# Designing a minibinder against a DUF4252 protein

The target is a DUF4252 domain-containing protein from Bergeyella porcorum, and the sequence used here may be one domain of it.

Target sequence: MLQSCISTNPKAEYLEEEEMNGAQVINIKVPMWIAKPAMRKSLRQEGESPEMIALVNKISSIKIKTIQSENAEKIKKIATSTKKYQFEDWITVKNGGYLVNFSVKQKGDDIKQLLIAVNGDRELVFIDMKGNFTAEDISKAVQYSENKSIEKWIRFNEN

The site is a largely hydrophobic groove, with a β-sheet for its floor and helices along its side. The starting design, a 71-residue minibinder, pairs a short strand with the sheet's edge, lays its central helix in the groove and rests its C-terminal helix alongside.

Starting design: ESEIEVRFKGFKNFKEFKKASKKEKKRYLVLLPFAYPVLKVVAPIGGLPSLDEAIEILQRVIKRAKKELKQ

Co-folded model of the target and the binder:
Amino acid sequence: MLQSCISTNPKAEYLEEEEMNGAQVINIKVPMWIAKPAMRKSLRQEGESPEMIALVNKISSIKIKTIQSENAEKIKKIATSTKKYQFEDWITVKNGGYLVNFSVKQKGDDIKQLLIAVNGDRELVFIDMKGNFTAEDISKAVQYSENKSIEKWIRFNEN
Amino acid sequence: ESEIEVRFKGFKNFKEFKKASKKEKKRYLVLLPFAYPVLKVVAPIGGLPSLDEAIEILQRVIKRAKKELKQ
């Protein structure tokens, strides 16, 4: 079991293996039996609806790929060479020297994969979450998450 | 404290996003609150600077929203 949490470096569909030569690459498969209860607890603590919390049930896997190099230009090259033609960039957040990108892979209106990419100066972190979030699942979660968390967040950002 | 810039697909800027109907932006309304626990769960595994920064960024956005609502 512990050995399956740190596996050999399987090919990532969004990265070229040749571009990662010379960088320090770590792959982590997150144990879902640990992750899902922790996520549900976190969502409950934030006051999220049962419909939002139920989305955790739809997650099939979470994998982390980290890429580190003392050569910042190599990190930049790897970041710009990422193959994301099957992903759509939904949200980009920039703060200081860090960029956080949320990319989504869809089949119709259903979300199949969420890729969170964190781009630092000497570090890239990819959090690859696979699942099956139907349009209905999303619609139900939006309706109830419009209560305190999202509605309040949206009003906070209004002028 | 650094200035946070947020861009949503399909909207020119944040002002246009705020004007949009809930249906037009519903997927984004789920994504941010859901992404936070994903980051929190993975943080203990790595202790990575970039991951810690991403958590801090999301925490600031969510914390600010909660603070405004208490007032």

All structures here come from a model, and all effects on binding are computed from those structures rather than measured. Each round mutates the reference, meaning the best design so far, and is compared with it.

## The paired strand and the binder's tail

Round 1 puts lysine in place of binder Arg7, whose backbone hydrogen-bonds to target Thr92. Predicted binding is unchanged. Lysine keeps the bond, as expected of an interaction made through the main chain, and the starting design remains the reference.

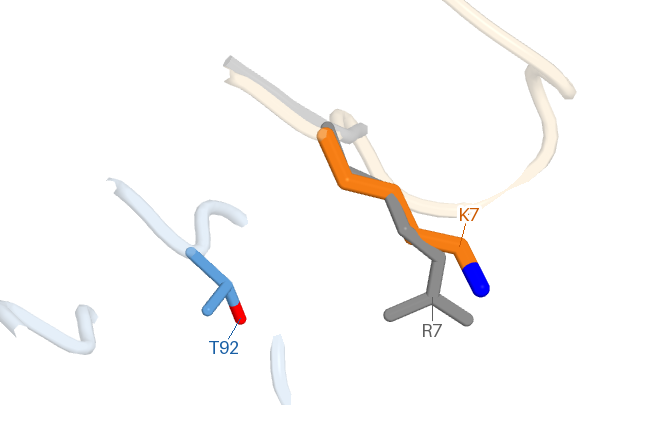
Lysine (orange) in place of binder Arg7 (gray), with target Thr92 in blue. Only one of the repeated predictions is pictured each time, with dashes for its possible hydrogen bonds; the discussion ignores those that don't recur across predictions.

Next door, round 2 tries threonine in place of binder Val6, which lies against target Val93. The design ranks about the same and is set aside. Threonine only grazes target Ile91, Thr92 and Val93, but its similar, β-branched shape probably suits the strand equally well.

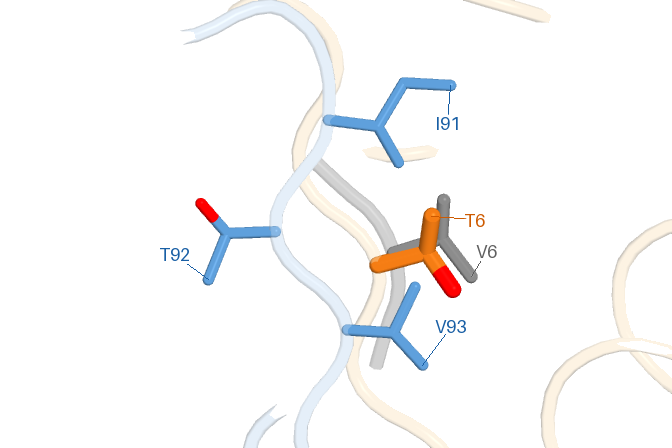
Threonine in place of binder Val6, with target Ile91, Thr92 and Val93.

In round 3, arginine goes in place of binder Glu68, a residue late in the C-terminal helix with no stable target contact. The charge reversal leaves predicted binding where it was and is not kept. Arginine finds no lasting partner either, which suggests that this position lies outside the working interface.

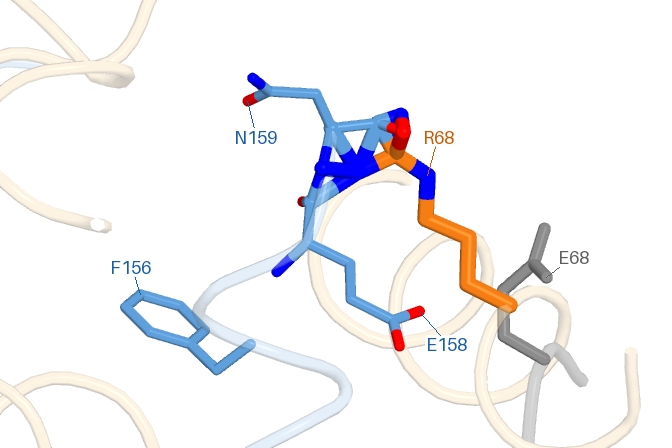
Arginine in place of binder Glu68, with target Phe156, Glu158 and Asn159.

## The helices in the groove

Round 4 introduces valine in place of binder Pro37, which sits in the central helix against target Met39 and Leu43. The result is a better predicted binder and becomes the reference. Valine holds both contacts and adds target Ser42, while binder Glu3 gains a hydrogen bond to target Asn95. Valine also restores the backbone NH that proline lacks, which may steady the helix.

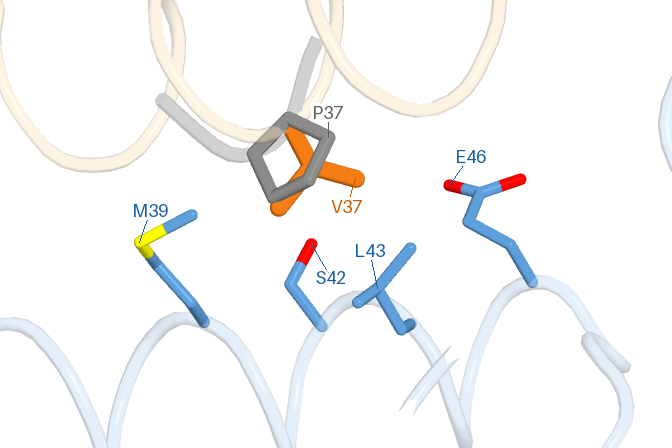
Valine in place of binder Pro37, with target Met39, Ser42, Leu43 and Glu46.

Round 5 combines serine in place of binder Phe34, phenylalanine in place of Tyr36 and valine in place of Leu51. On the target, Phe34 nestles among Met39, Leu43, Leu55, Ile59 and Met129, Tyr36 touches Glu46, and Leu51 covers Val118, Val125 and Ile127. Predicted binding is reduced, and the mutations are dropped. Ser34 merely brushes target Met52, Phe36 has no steady partner, and Val51 hardly reaches target Val125. Emptying the hydrophobic pocket around Phe34 is a plausible cause, but the three effects cannot be separated.

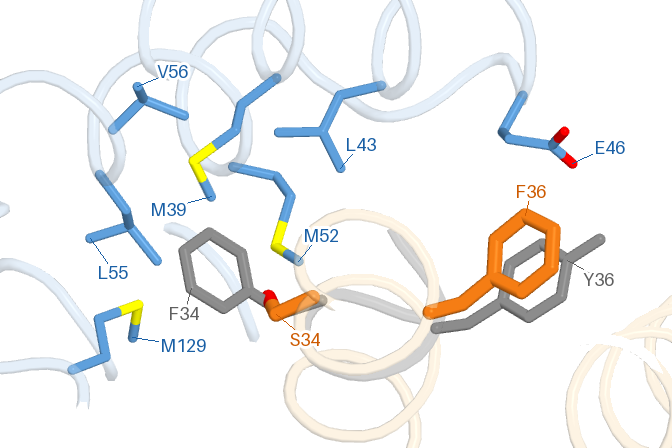
Serine in place of binder Phe34 and phenylalanine in place of Tyr36, with target Met39, Leu43, Glu46, Met52, Leu55 and Met129.

Round 6 places methionine at binder Glu53, which leans on target Tyr98 from the C-terminal helix. By the model, the design is about as likely to bind, so the reference stands. Methionine meets the same ring, and it seems that trading the acid for a hydrophobic chain adds little.

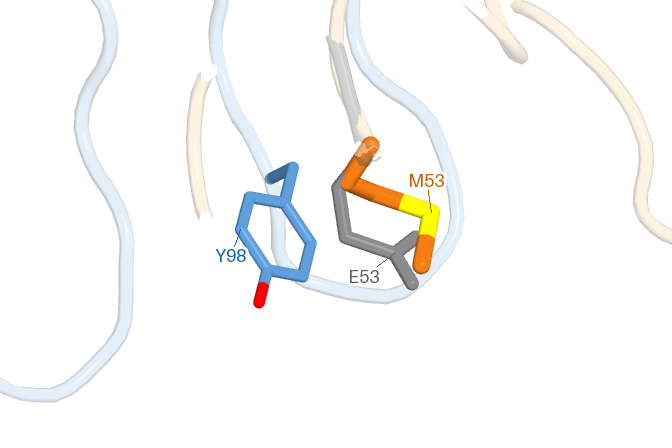
Methionine in place of binder Glu53, beside target Tyr98.

In round 7 the binder takes isoleucine in place of Leu31, phenylalanine in place of Leu39 and tyrosine in place of Leu51. Leu31 contacts target Trp90, Ile91 and Leu114, Leu39 skims target Ile116 and Ile127, and Leu51 sits on its patch of target Val118, Val125 and Ile127. This combination ranks worse and is discarded. Phe39 engages target Ile116, Val118 and Ile127, but Ile31 retains only Trp90 and Tyr51 only Val125. Binder Val41 and Val42 also lose contacts, so the added bulk may disturb the seating of the helices, though no single mutation can be blamed.

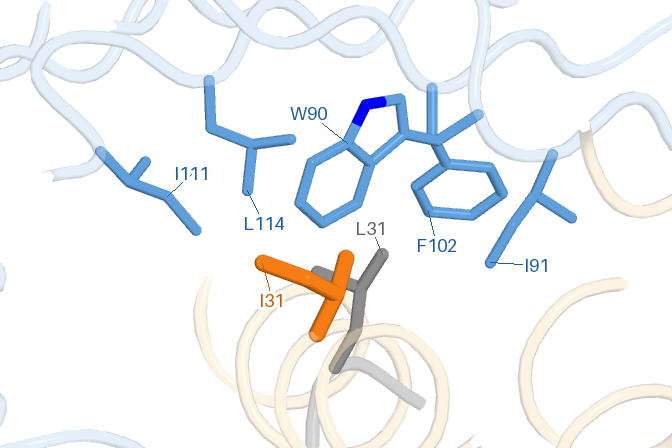
Isoleucine in place of binder Leu31, with target Trp90, Ile91, Phe102 and Leu114.

Round 8 has isoleucine in place of binder Leu32, which rests on target Ile91. There is no real shift in predicted binding, and leucine stays. Its isomer reaches the same residue, so either aliphatic shape appears to serve.

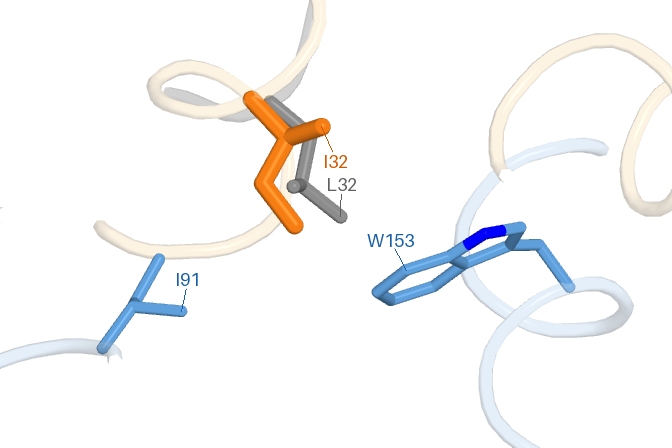
Isoleucine in place of binder Leu32, with target Ile91 and Trp153.

## The rim of the interface

Round 9 returns to the contact with target Tyr98, with lysine in place of binder Glu53. This mutation is predicted to boost binding and joins Val37 in the reference. Lysine still lies against Tyr98, and binder Lys66 now touches target Trp153. Since methionine made no difference, the gain may come from adding a positive charge, which could suit the aromatic ring or nearby target Glu123. The contacts alone do not settle it.

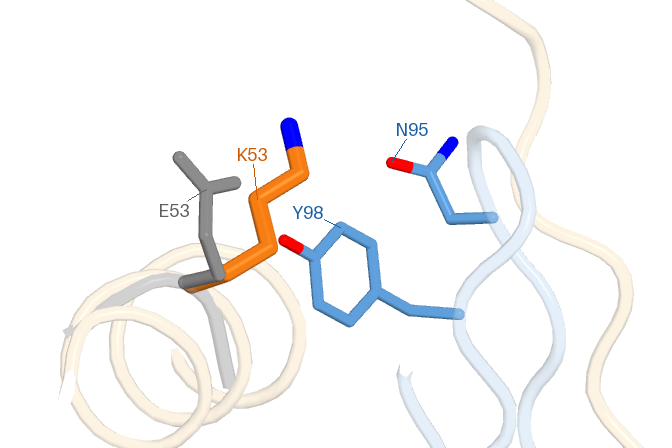
Lysine in place of binder Glu53, with target Asn95 and Tyr98.

Round 10 tests glycine in place of binder Pro44, late in the central helix and without a steady target contact. The design ranks level with the reference and is not adopted. Glycine finds no partner either, and although binder Ile45 slips off target Val30 and binder Phe34 off target Val56, the model seems to tolerate this.

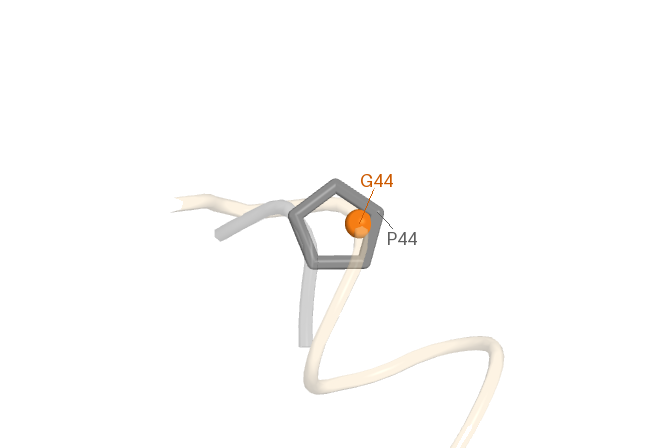
Glycine in place of binder Pro44, with no target residue close enough to be drawn.

At the other end of that helix, round 11 sets arginine in place of binder Lys22, which in the reference only just reaches target Glu146. Predicted binding holds steady, and lysine is retained. Arginine does form a salt bridge with Glu146, but an ion pair at the rim probably earns little when it competes with water.

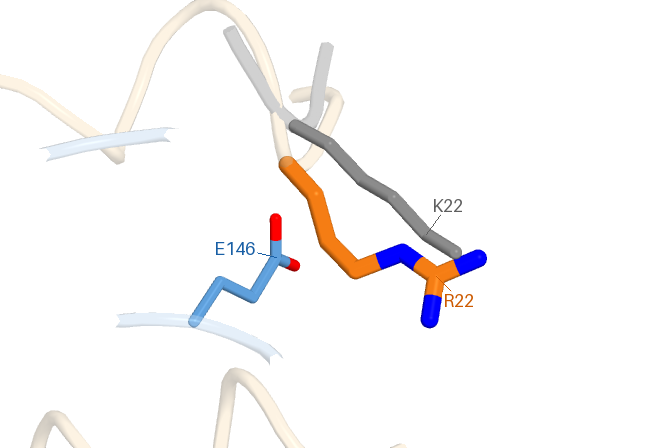
Arginine in place of binder Lys22, beside target Glu146.

## The face of the sheet

Round 12 tries tyrosine in place of binder Leu51 on its own, over target Val118, Val125 and Ile127. The model finds this design less likely to bind, so leucine stays. Of those partners, tyrosine keeps only Val125. With valine also losing its hold in round 5, the patch seems to call for leucine's reach and shape. This mutation could account for at least part of the decline in round 7.

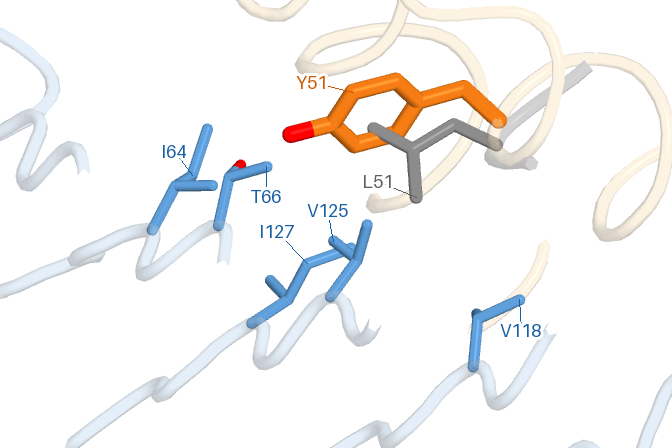
Tyrosine in place of binder Leu51, with target Val118, Val125 and Ile127.

Round 13 brings tryptophan in place of binder Tyr28, isoleucine in place of Leu58 and arginine in place of Lys66. Tyr28 lies against target Trp90 and Ile91, Leu58 touches target Phe102, and Lys66 forms a salt bridge with target Glu48 while resting on Trp153. Together they make a poorer predicted binder and are left behind. Trp28 keeps its partners and Ile58 adds target Val100, whereas Arg66 preserves the salt bridge but leaves Trp153. That loss may matter, as may binder Val41 leaving target Ala35, but the cause is unresolved.

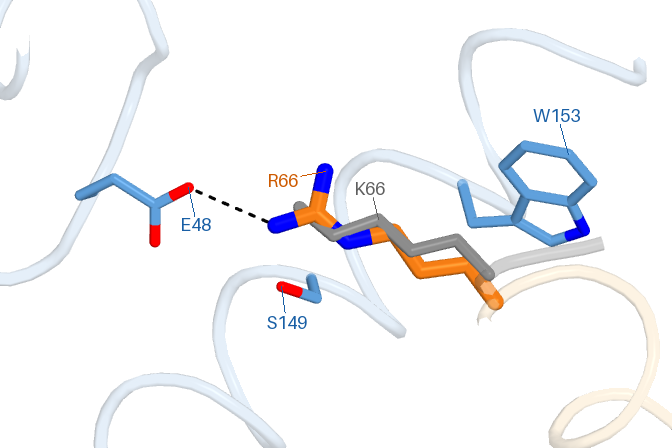
Arginine in place of binder Lys66, with target Glu48, Ser149 and Trp153.

Round 14 removes just a hydroxyl, with phenylalanine in place of binder Tyr28 beside target Trp90 and Ile91. The mutation is predicted to diminish binding and is rejected. Phenylalanine keeps Ile91 but loses Trp90, while binder Leu31 lets go of target Ile91 and Leu114, and binder Lys66 of target Trp153. A new salt bridge from binder Lys23 to target Asp109 does not appear to compensate. Tyrosine may help position this stretch of helix, although no hydrogen bond from its hydroxyl to the target is seen.

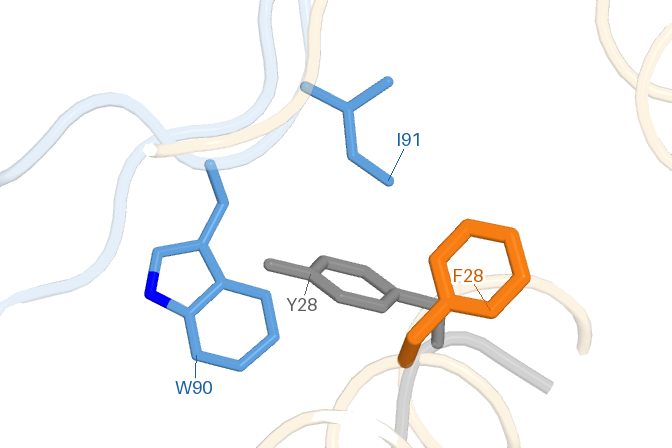
Phenylalanine in place of binder Tyr28, with target Trp90 and Ile91.

## The edge strand and the central helix

In round 15, isoleucine stands in place of binder Glu5, which touches target Lys94 and pairs with its backbone. Predicted binding is much the same, and the reference is unaltered. The backbone bond survives without the other contact, again suggesting that the pairing depends mostly on the main chain.

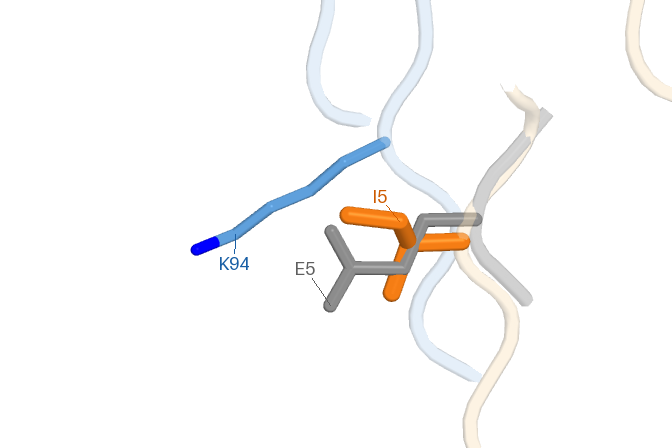
Isoleucine in place of binder Glu5, beside target Lys94.

Round 16 uses glutamine in place of binder Arg27, which lies against target Trp90. The design ranks worse, so arginine remains. Glutamine still touches Trp90, and the contacts offer no clear explanation. One possibility is the loss of a cation–π attraction to the indole ring.

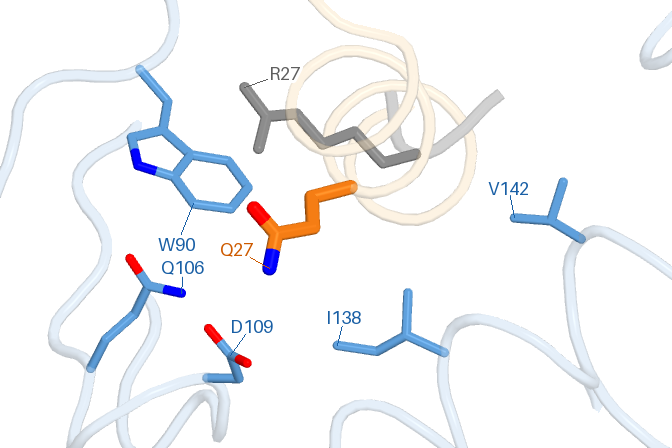
Glutamine in place of binder Arg27, with target Trp90, Gln106, Asp109, Ile138 and Val142.

Round 17 makes three mutations along the binder's central helix: alanine in place of Leu31, threonine in place of Val38 and valine in place of Gly46. On the target, Leu31 contacts Trp90, Ile91 and Leu114, Val38 contacts Met39 and Ile116, and Gly46 lightly brushes Ile28. Predicted binding is improved, and all three enter the reference. Ala31 now meets target Trp90 and Phe102, Thr38 meets Ile116 and Met129, and Val46 reaches Ile64 and Thr66. Binder Phe34 gains target Leu114 while giving up Leu43 and Val56. Alanine may make room for that ring while valine fills space that glycine left empty, but the credit belongs to the set.

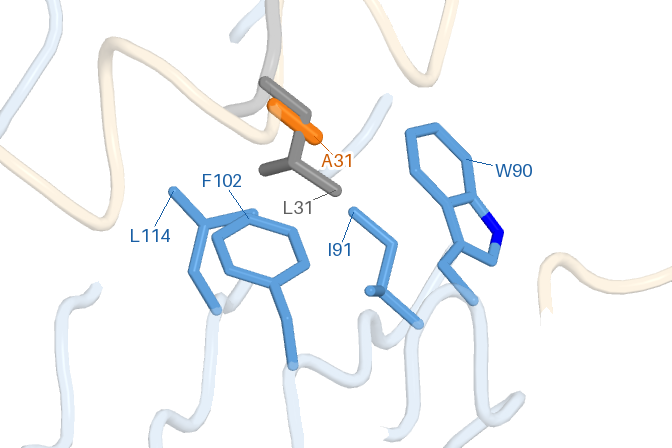
Alanine in place of binder Leu31, with target Trp90, Ile91, Phe102 and Leu114.

## The whole complex

The design from round 17 is the best overall, carrying Ala31, Val37, Thr38, Val46 and Lys53. It ranks far better than the starting design, and its interface is predicted with confidence.

Final design: ESEIEVRFKGFKNFKEFKKASKKEKKRYLVALPFAYVTLKVVAPIVGLPSLDKAIEILQRVIKRAKKELKQ

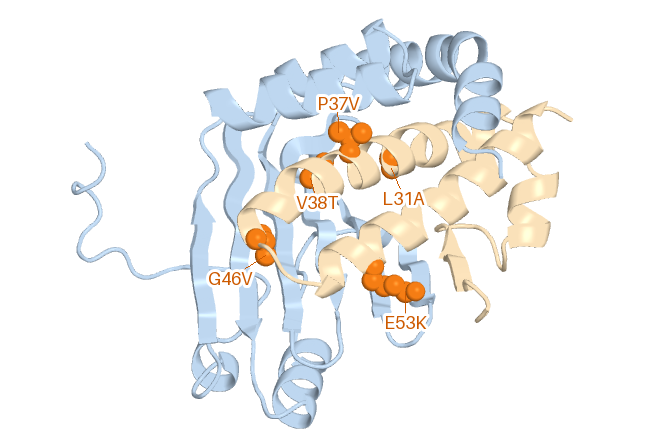
The final complex, with the target in pale blue, the binder in pale orange and the side chains that differ from the start as orange spheres.

## What this target wants from a binder

The predictions favor a strand paired with the backbone of target Trp90, Thr92 and Lys94, with latitude in the side chains at binder positions 5 to 7. Beside it, they favor a helix that fits the hydrophobic groove closely. Binder Phe34 occupies the pocket formed by target Met39, Leu55, Ile59, Leu114, Met129 and Phe133, and valine is preferred to proline at position 37. A small alanine at binder position 31, threonine at 38 and valine at 46 are supported as a group.

Near target Trp90, the model prefers arginine at binder position 27 and tyrosine at 28. On the C-terminal helix it favors leucine at 51, over target Val118 and Val125, and a positively charged lysine at 53, against target Tyr98. Binder Lys66, between target Glu48 and Trp153, looks worth keeping, though it is never mutated alone.

The predictions argue against tyrosine at binder position 51, phenylalanine at 28 and glutamine at 27 and, less certainly, against shrinking Phe34. They show little to gain from the mutations tried at the peripheral binder positions 22, 44 and 68.